The target is a Barstar family protein from Sphingomonadaceae.

Target sequence: MRTIELDASNWRSFPDFYEALLAGLGAPDWHGRNLDALIDSMVYGGINTIERPFRIQVIGVATAGKDAVDELRNAIVALVEEGAECVISGDCASIEIGPAGKAD

Starting antibody Fv, numbered sequentially along each chain: VH: QVQLVQSGAEVKKPGASVKVSCKASGYDFTYDKMHWVRQAPGQGLEWMGTIRTFSDRTNYAQKFQGRVSMTRDTSTSTVYMELSSLRYEDTAVYYCARTNHWIDPETGRIYYNSLLYWGQGTLVTVSS VL: QSVLTQPASVSGSPGQSITISCTGTSSDVEYSDRLSWYQQHPGKAPKLMIYEVSLRPSGVSSRFSGSKSGNTASLTISGLQAEDEADYYCFSSPNSRNKVFGGGTKLTVL

This is the structural model for those sequences.
Amino acid sequence: MRTIELDASNWRSFPDFYEALLAGLGAPDWHGRNLDALIDSMVYGGINTIERPFRIQVIGVATAGKDAVDELRNAIVALVEEGAECVISGDCASIEIGPAGKAD
Amino acid sequence: QVQLVQSGAEVKKPGASVKVSCKASGYDFTYDKMHWVRQAPGQGLEWMGTIRTFSDRTNYAQKFQGRVSMTRDTSTSTVYMELSSLRYEDTAVYYCARTNHWIDPETGRIYYNSLLYWGQGTLVTVSS
Amino acid sequence: QSVLTQPASVSGSPGQSITISCTGTSSDVEYSDRLSWYQQHPGKAPKLMIYEVSLRPSGVSSRFSGSKSGNTASLTISGLQAEDEADYYCFSSPNSRNKVFGGGTKLTVL
Repeated sequence: MRTIELDASNWRSFPDFYEALLAGLGAPDWHGRNLDALIDSMVYGGINTIERPFRIQVIGVATAGKDAVDELRNAIVALVEEGAECVISGDCASIEIGPAGKAD
Repeated sequence: QVQLVQSGAEVKKPGASVKVSCKASGYDFTYDKMHWVRQAPGQGLEWMGTIRTFSDRTNYAQKFQGRVSMTRDTSTSTVYMELSSLRYEDTAVYYCARTNHWIDPETGRIYYNSLLYWGQGTLVTVSS
Repeated sequence: QSVLTQPASVSGSPGQSITISCTGTSSDVEYSDRLSWYQQHPGKAPKLMIYEVSLRPSGVSSRFSGSKSGNTASLTISGLQAEDEADYYCFSSPNSRNKVFGGGTKLTVL
């Protein structure tokens, strides 16, 4: 499983979250910087260089700006509802999106 | 103290529209989805759709596509469901229901509690 | 269009165990853990009894348990009590676009 590490320690606001995450996913420049666009690309695929299955590992969360951490939490909540396995513990967070191949 | 309080019962004629409100309190309105579920008299539960309260993104059951509209007002922590072109078979109790997430303090794992919180229901009667 | 099939009714005597089945597609049951069970007494809103196949929310008796095997999920009620007489629904929500309730099962306690 591919693991993408993001260091959140210097994130100040929610655009920093999107910039880091989208760069890690190999997202195109036209990718929306909102939760609905993230769900479309991370869960349904066909947009980013990185395709499921993958893991996002975020470190340095405790020192990140509140606005950025709030958006990370919003993304986690939305992705858990889509079937992602997510952990928030101490200074770290992780998002795991398992293999595609469900009969949709 | 999570509460979902819905608007009162309504009587409508065929062809009209109805708009049911669901006011949320006791939690952060912007982090989860609100679902609408209906139940015709003597019948089972039927999922109608969802709205994400942080983005207005909606997903509607195919049966209701084109007749249902779900909206939100974050300033009042309220979601609305509007059903148009009403028919006699739309007579039902309409529920709002909220998902919840839960973080295990020992592992940090996040769990999705399906439809944990429910409104009291709103009876919509379609009659001549 | 997904369909979750439940028996129309089941019955049991006080103290017995009963099981209610919920059968669907692989995408709704086997390959997704977003399956939950609801209890509904007459005139009341549904109450969540089981989520994530087998987890109980706070305040739900351990007499209620859930499991799945292949394309069939099961709700088991042990030590059956008169108050357990209600309608029971399974619900599958594998993603944001595909959500379905089972047809419901009326439990009668004799």

All structures and binding effects here are computed predictions, with no experimental measurements behind them.

## Mutant 1

Q: What does VH Tyr111→Phe/Tyr112→Arg do in CDR-H3?

A: It is predicted to be deleterious. In the parent, VH Tyr112 packs against and hydrogen-bonds to target Glu81, while VH Tyr111 grazes target Val80. Arginine might seem to suit glutamate, but the mutant cannot be placed reliably, leaving the cause unclear.

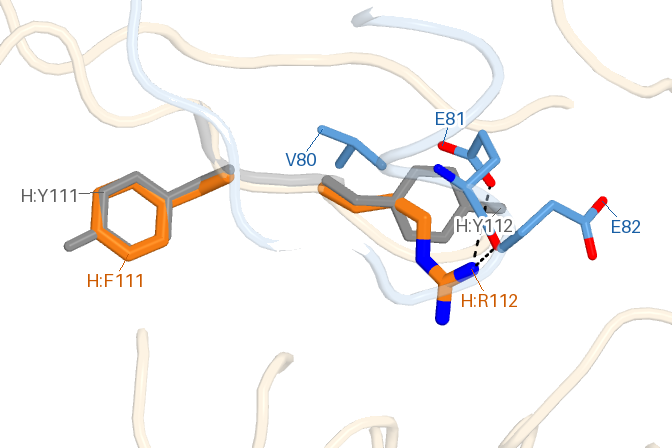
VH Tyr111→Phe/Tyr112→Arg, with old side chains gray, new ones orange, and target Val80, Glu81 and Glu82 blue. These views use one predicted model apiece and draw its polar contacts as dashes; some don't hold up in repeat predictions, and the text doesn't count them.

## Mutant 2

Q: How does VH Ile110→Leu/Tyr111→Ser fare in the same loop?

A: This pair is predicted to be deleterious. The parent's VH Ile110 nestles among target Ile76, Val80, Cys86 and Ile88, pairing backbones with Cys86. Its beta-branched shape may suit this strand, though the mutant's pose is uncertain and either mutation could be responsible.

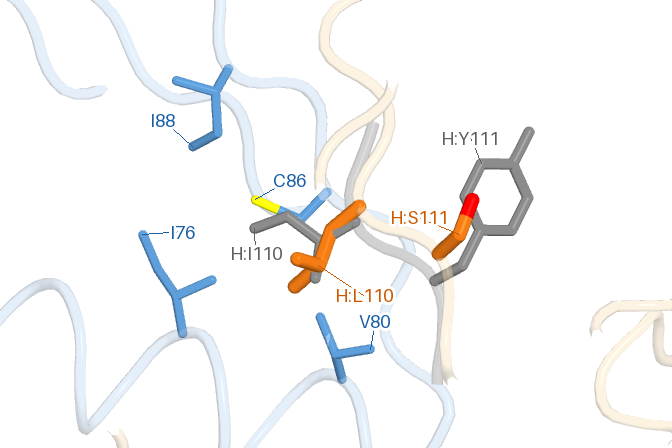
VH Ile110→Leu/Tyr111→Ser beside target Ile76, Val80, Cys86 and Ile88.

## Mutant 3

Q: What follows from VH Phe54→Leu/Gly108→Asn, in CDR-H2 and CDR-H3?

A: The effect is predicted to be neutral, so the parent stays. VH Leu54 still touches target Leu35 but trades Ala78 for Asn74. VH Asn108 keeps the backbone hydrogen bond to target Ile88 and adds packing against Ile88 and Ser89. Extra contacts need not bring a net gain.

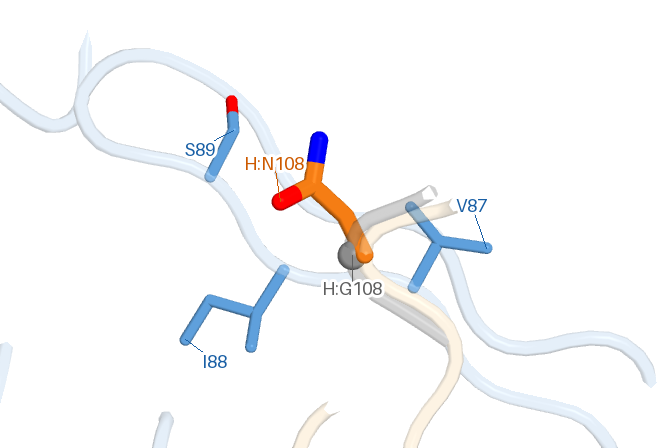
VH Gly108→Asn with target Val87, Ile88 and Ser89.

## Mutant 4

Q: What about VL Arg34→Met/Ser96→Ala, in CDR-L1 and CDR-L3?

A: The mutant is predicted to be deleterious. In the parent, VL Arg34 hydrogen-bonds to the target's Val80 backbone, and VL Ser96 to target Tyr44 and Glu82. Losing these polar side chains plausibly costs hydrogen bonds, but no dependable structure confirms it.

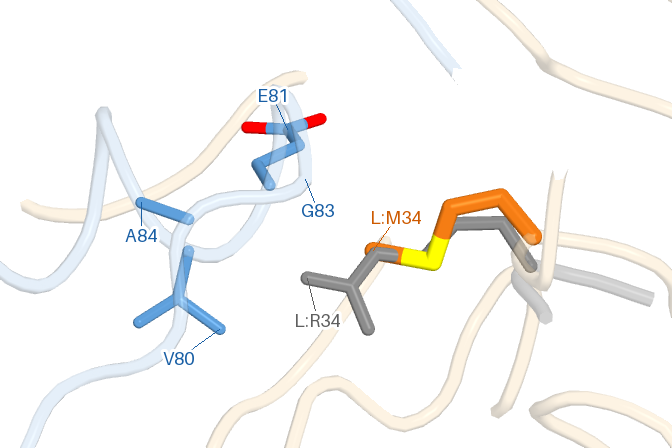
VL Arg34→Met near target Val80, Glu81, Gly83 and Ala84.

## Mutant 5

Q: How does VH Arg57→Lys/Gly108→Gln, in CDR-H2 and CDR-H3, compare with the parent?

A: It is predicted to be deleterious. VH Arg57 lies against target Asp36 and salt-bridges Asp40, while VH Gly108 pairs backbones with target Ile88. Lysine keeps the charge but may miss arginine's geometry, or glutamine may fit poorly. The new contacts are unresolved.

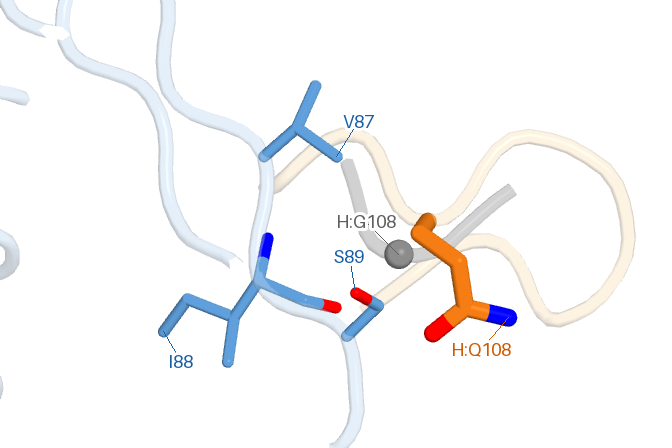
VH Gly108→Gln beside target Val87, Ile88 and Ser89.

## Mutant 6

Q: What happens with VH Ser55→Gly/VL Asn95→Leu, in CDR-H2 and CDR-L3?

A: Together they are predicted to be deleterious. Glycine removes the hydroxyl that bonds to target Asp36, and leucine replaces a residue that skims target Tyr44, Glu82 and Asp104. Reduced polarity may suit these acidic surroundings badly, although the mutant's placement is uncertain.

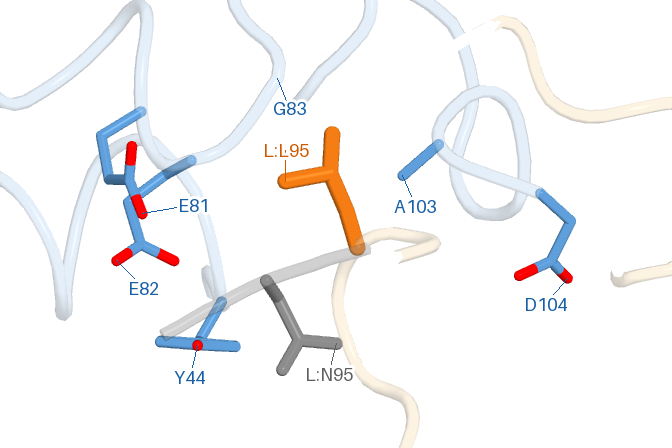
VL Asn95→Leu with target residues including Tyr44, Glu82 and Asp104.

## Mutant 7

Q: And VH Arg52→Leu/VL Ser96→Val, in those same loops?

A: This combination is predicted to be strongly deleterious. Both original residues engage target Glu82, VH Arg52 through a salt bridge and VL Ser96 through hydrogen bonds. No reliable pose emerges, but nonpolar replacements would probably leave that carboxylate short of partners.

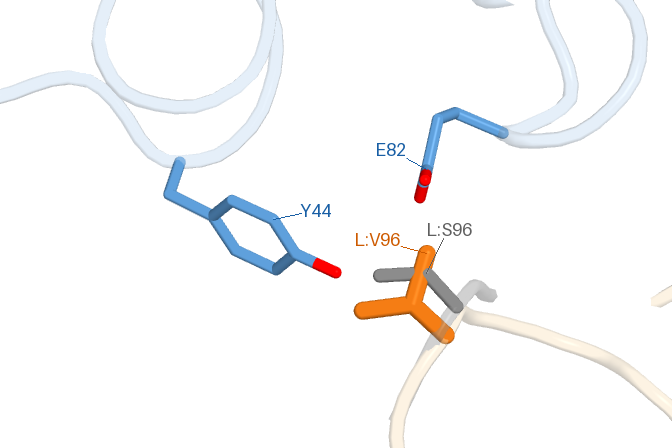
VL Ser96→Val, overlaid on the parent's pose, with target Tyr44 and Glu82.

## Mutant 8

Q: What is the effect of VH Arg57→Val/Arg109→Pro, in CDR-H2 and CDR-H3?

A: It is predicted to be strongly deleterious. Valine cannot keep the salt bridge to target Asp40. VH Arg109 only brushes target Glu85, Cys86 and Val87, but proline could distort the backbone pairing on either side. Without a trustworthy pose, both explanations are tentative.

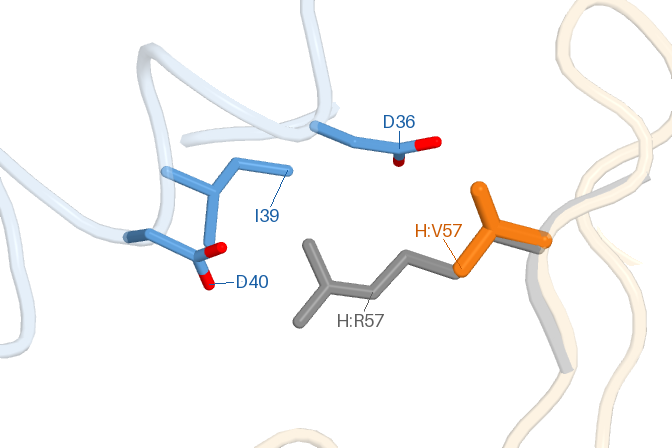
VH Arg57→Val, overlaid on the parent's pose, with target Asp36, Ile39 and Asp40.

## Mutant 9

Q: How does VH Lys33→Arg/Tyr112→Ile fare, in CDR-H1 and CDR-H3?

A: Predicted to be beneficial, it becomes the parent. Where lysine only rested against target Glu81, VH Arg33 adds a salt bridge. VH Ile112 gives up tyrosine's hydrogen bond to that glutamate but packs against both it and target Val80. The mutations may complement each other, one supplying charge pairing and the other nonpolar contact.

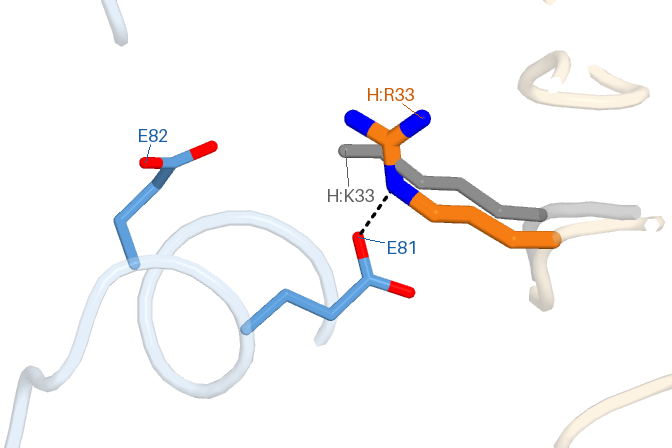
VH Lys33→Arg beside target Glu81 and Glu82.

## Mutant 10

Q: What does VH Phe54→Tyr/VL Lys99→Phe do, in CDR-H2 and CDR-L3?

A: The pair is predicted to be beneficial and is carried forward. VH Tyr54 retains contact with target Leu35, reaches Glu71 and Asn74, and hydrogen-bonds to Glu71. Its hydroxyl is a plausible contributor, though not tested alone; neither residue at VL 99 steadily contacts the target. Meanwhile, VH Arg57 switches its salt bridge from target Asp40 to Asp36, and VH Arg52 loses its bridge to target Glu82.

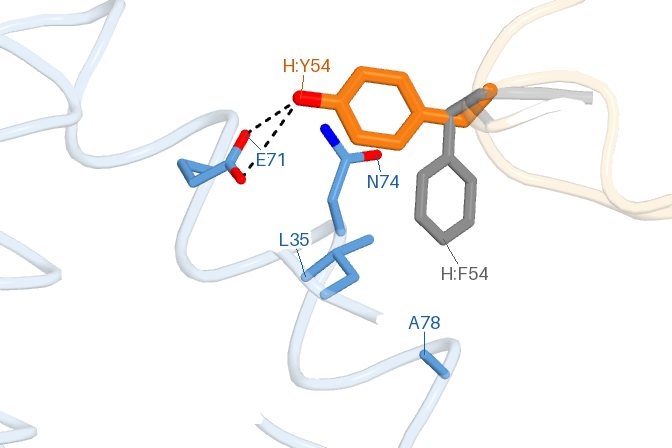
VH Phe54→Tyr with target Leu35, Glu71, Asn74 and Ala78.

## Mutant 11

Q: What comes of VL Tyr31→Arg/Ser96→Leu, in CDR-L1 and CDR-L3?

A: These mutations are predicted to be strongly deleterious. VL Arg31 loses tyrosine's packing against target Lys102, and VL Leu96 touches target Glu82 without serine's hydrogen bond. Target Glu81 also loses a salt bridge with VH Arg52 and ends up near the like-charged VH Asp32. Poorly compensated negative charge may explain the decline.

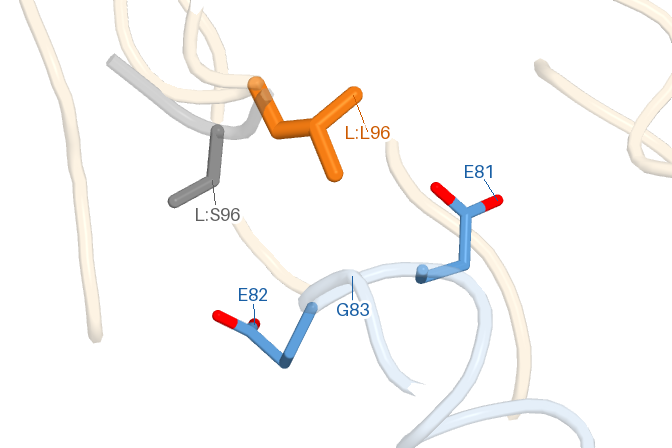
VL Ser96→Leu near target Glu81, Glu82 and Gly83, with the parent overlaid on the mutant's pose.

## Mutant 12

Q: What about VH Tyr31→Phe/Thr107→Ile, in CDR-H1 and CDR-H3?

A: The change is predicted to be deleterious. VH Phe31 still lies against target Arg73 and Asn74 but cannot hydrogen-bond to Asp70 as the parent's tyrosine does. VH 107 merely grazes target Val87 either way, making the missing tyrosine hydroxyl the likelier cause.

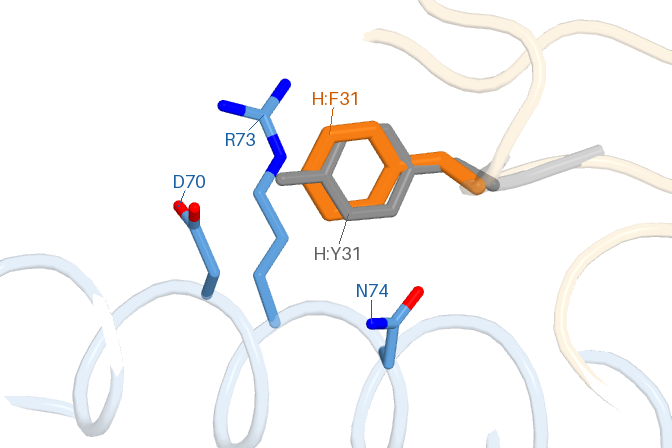
VH Tyr31→Phe beside target Asp70, Arg73 and Asn74.

## Mutant 13

Q: How does VH Ser55→Arg/Leu116→Tyr compare, in CDR-H2 and CDR-H3?

A: It is predicted to be beneficial and replaces the parent. VH Ser55 by now hardly reaches target Asp36, whereas the longer arginine packs against target Phe14 and salt-bridges Glu71. VL Arg97 also regains a bridge to target Asp40. Better charge pairing probably helps, although VH 116, without steady target contact before or after, could act indirectly.

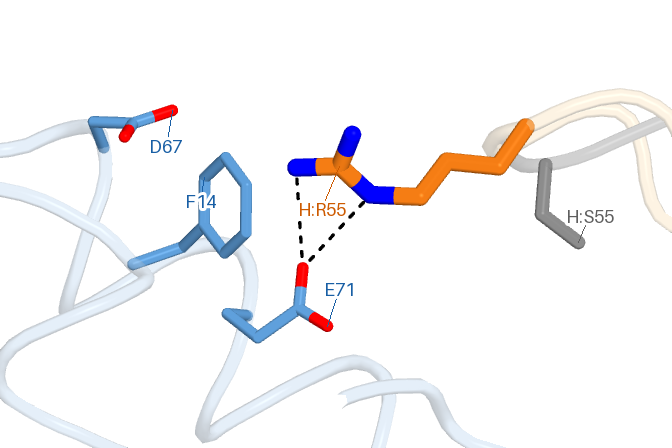
VH Ser55→Arg near target Phe14, Asp67 and Glu71, with the parent overlaid on the mutant's pose.

## Mutant 14

Q: What happens with VH Tyr31→Thr/Asp32→Phe in CDR-H1?

A: This mutant is predicted to be deleterious. VH Thr31 loses tyrosine's contacts with target Asp70, Arg73 and Asn74, probably because it is too short. VH Phe32, like the aspartate before it, finds no steady target partner. VH His101 also loses its hydrogen bond to target Arg73.

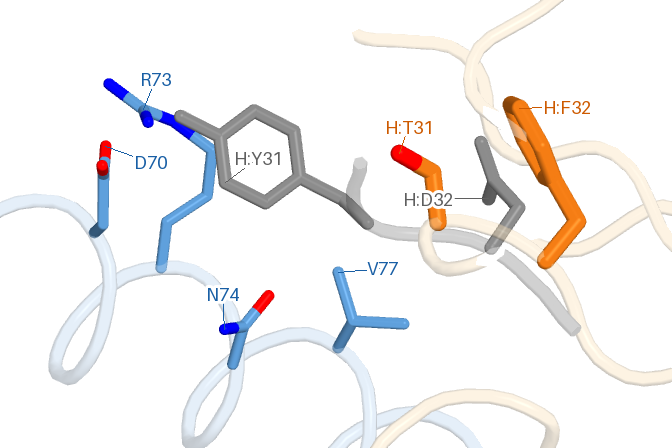
VH Tyr31→Thr/Asp32→Phe with target Asp70, Arg73, Asn74 and Val77.

## Mutant 15

Q: What does VH Asp32→Phe/Arg55→Ser do, in CDR-H1 and CDR-H2?

A: The result is predicted to be strongly deleterious. VH Ser55 hydrogen-bonds to target Asp36 in place of arginine's contacts with Phe14 and Glu71, while VH Phe32 just brushes target Glu81. The binder shifts, gaining some contacts but losing VH Tyr31's bond to target Asp70 and VH Tyr54's packing against target Glu71 and Asn74. Loosening from this helix may explain the drop, and either mutation could contribute.

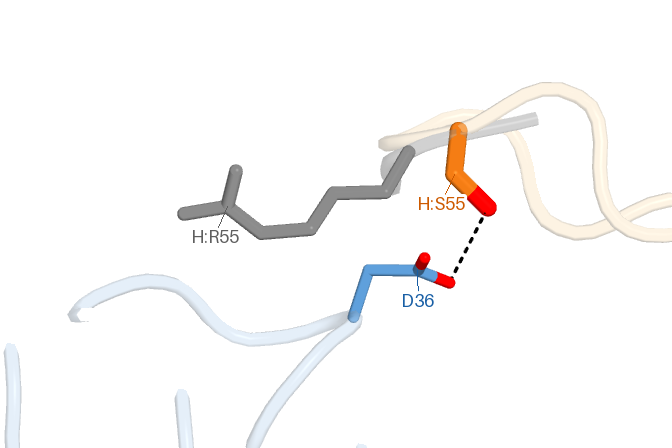
VH Arg55→Ser near target Asp36, with the parent overlaid on the mutant's pose.

## The final design

The best design is mutant 13: VH: QVQLVQSGAEVKKPGASVKVSCKASGYDFTYDRMHWVRQAPGQGLEWMGTIRTYRDRTNYAQKFQGRVSMTRDTSTSTVYMELSSLRYEDTAVYYCARTNHWIDPETGRIYINSLYYWGQGTLVTVSS VL: QSVLTQPASVSGSPGQSITISCTGTSSDVEYSDRLSWYQQHPGKAPKLMIYEVSLRPSGVSSRFSGSKSGNTASLTISGLQAEDEADYYCFSSPNSRNFVFGGGTKLTVL

It carries VH Lys33→Arg/Phe54→Tyr/Ser55→Arg/Tyr112→Ile/Leu116→Tyr and VL Lys99→Phe, together predicted to be strongly beneficial relative to the start.

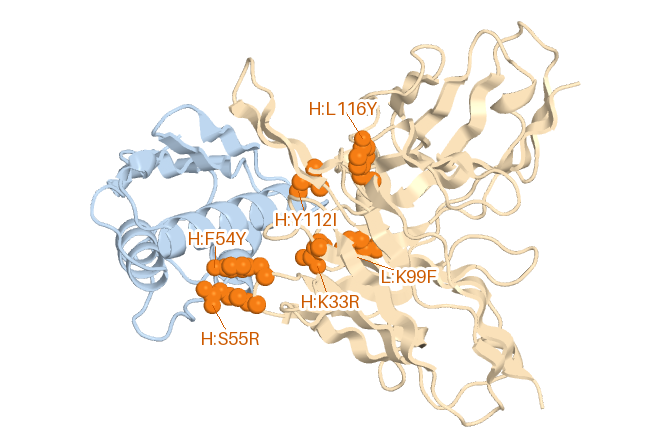
The final complex, with the target pale blue, the binder pale orange and side chains changed from the start as orange spheres.

The predictions favor positive charges and hydrogen-bond donors facing the target's acidic helices. Arginines at VH 33, 55 and 57 and VL 97 pair with target Glu81, Glu71, Asp36 and Asp40, respectively. Tyrosines at VH 31 and 54 combine packing with hydrogen bonds to target Asp70 and Glu71. VL Arg34 bonds to the target's backbone, and the small, polar VL Ser96 to target Glu82.

Around the target's strand, the models favor nonpolar packing by isoleucines at VH 103, 110 and 112. VH Gly108 and Ile110 pair backbones with target Ile88 and Cys86, while VH Arg109 salt-bridges target Glu85.

Because mutations came in pairs, individual effects remain inferences. With that limit, the predictions argue against nonpolar residues at VL 96, replacing VH Tyr31 or Arg57, phenylalanine at VH 32, and proline within the backbone-paired stretch of CDR-H3.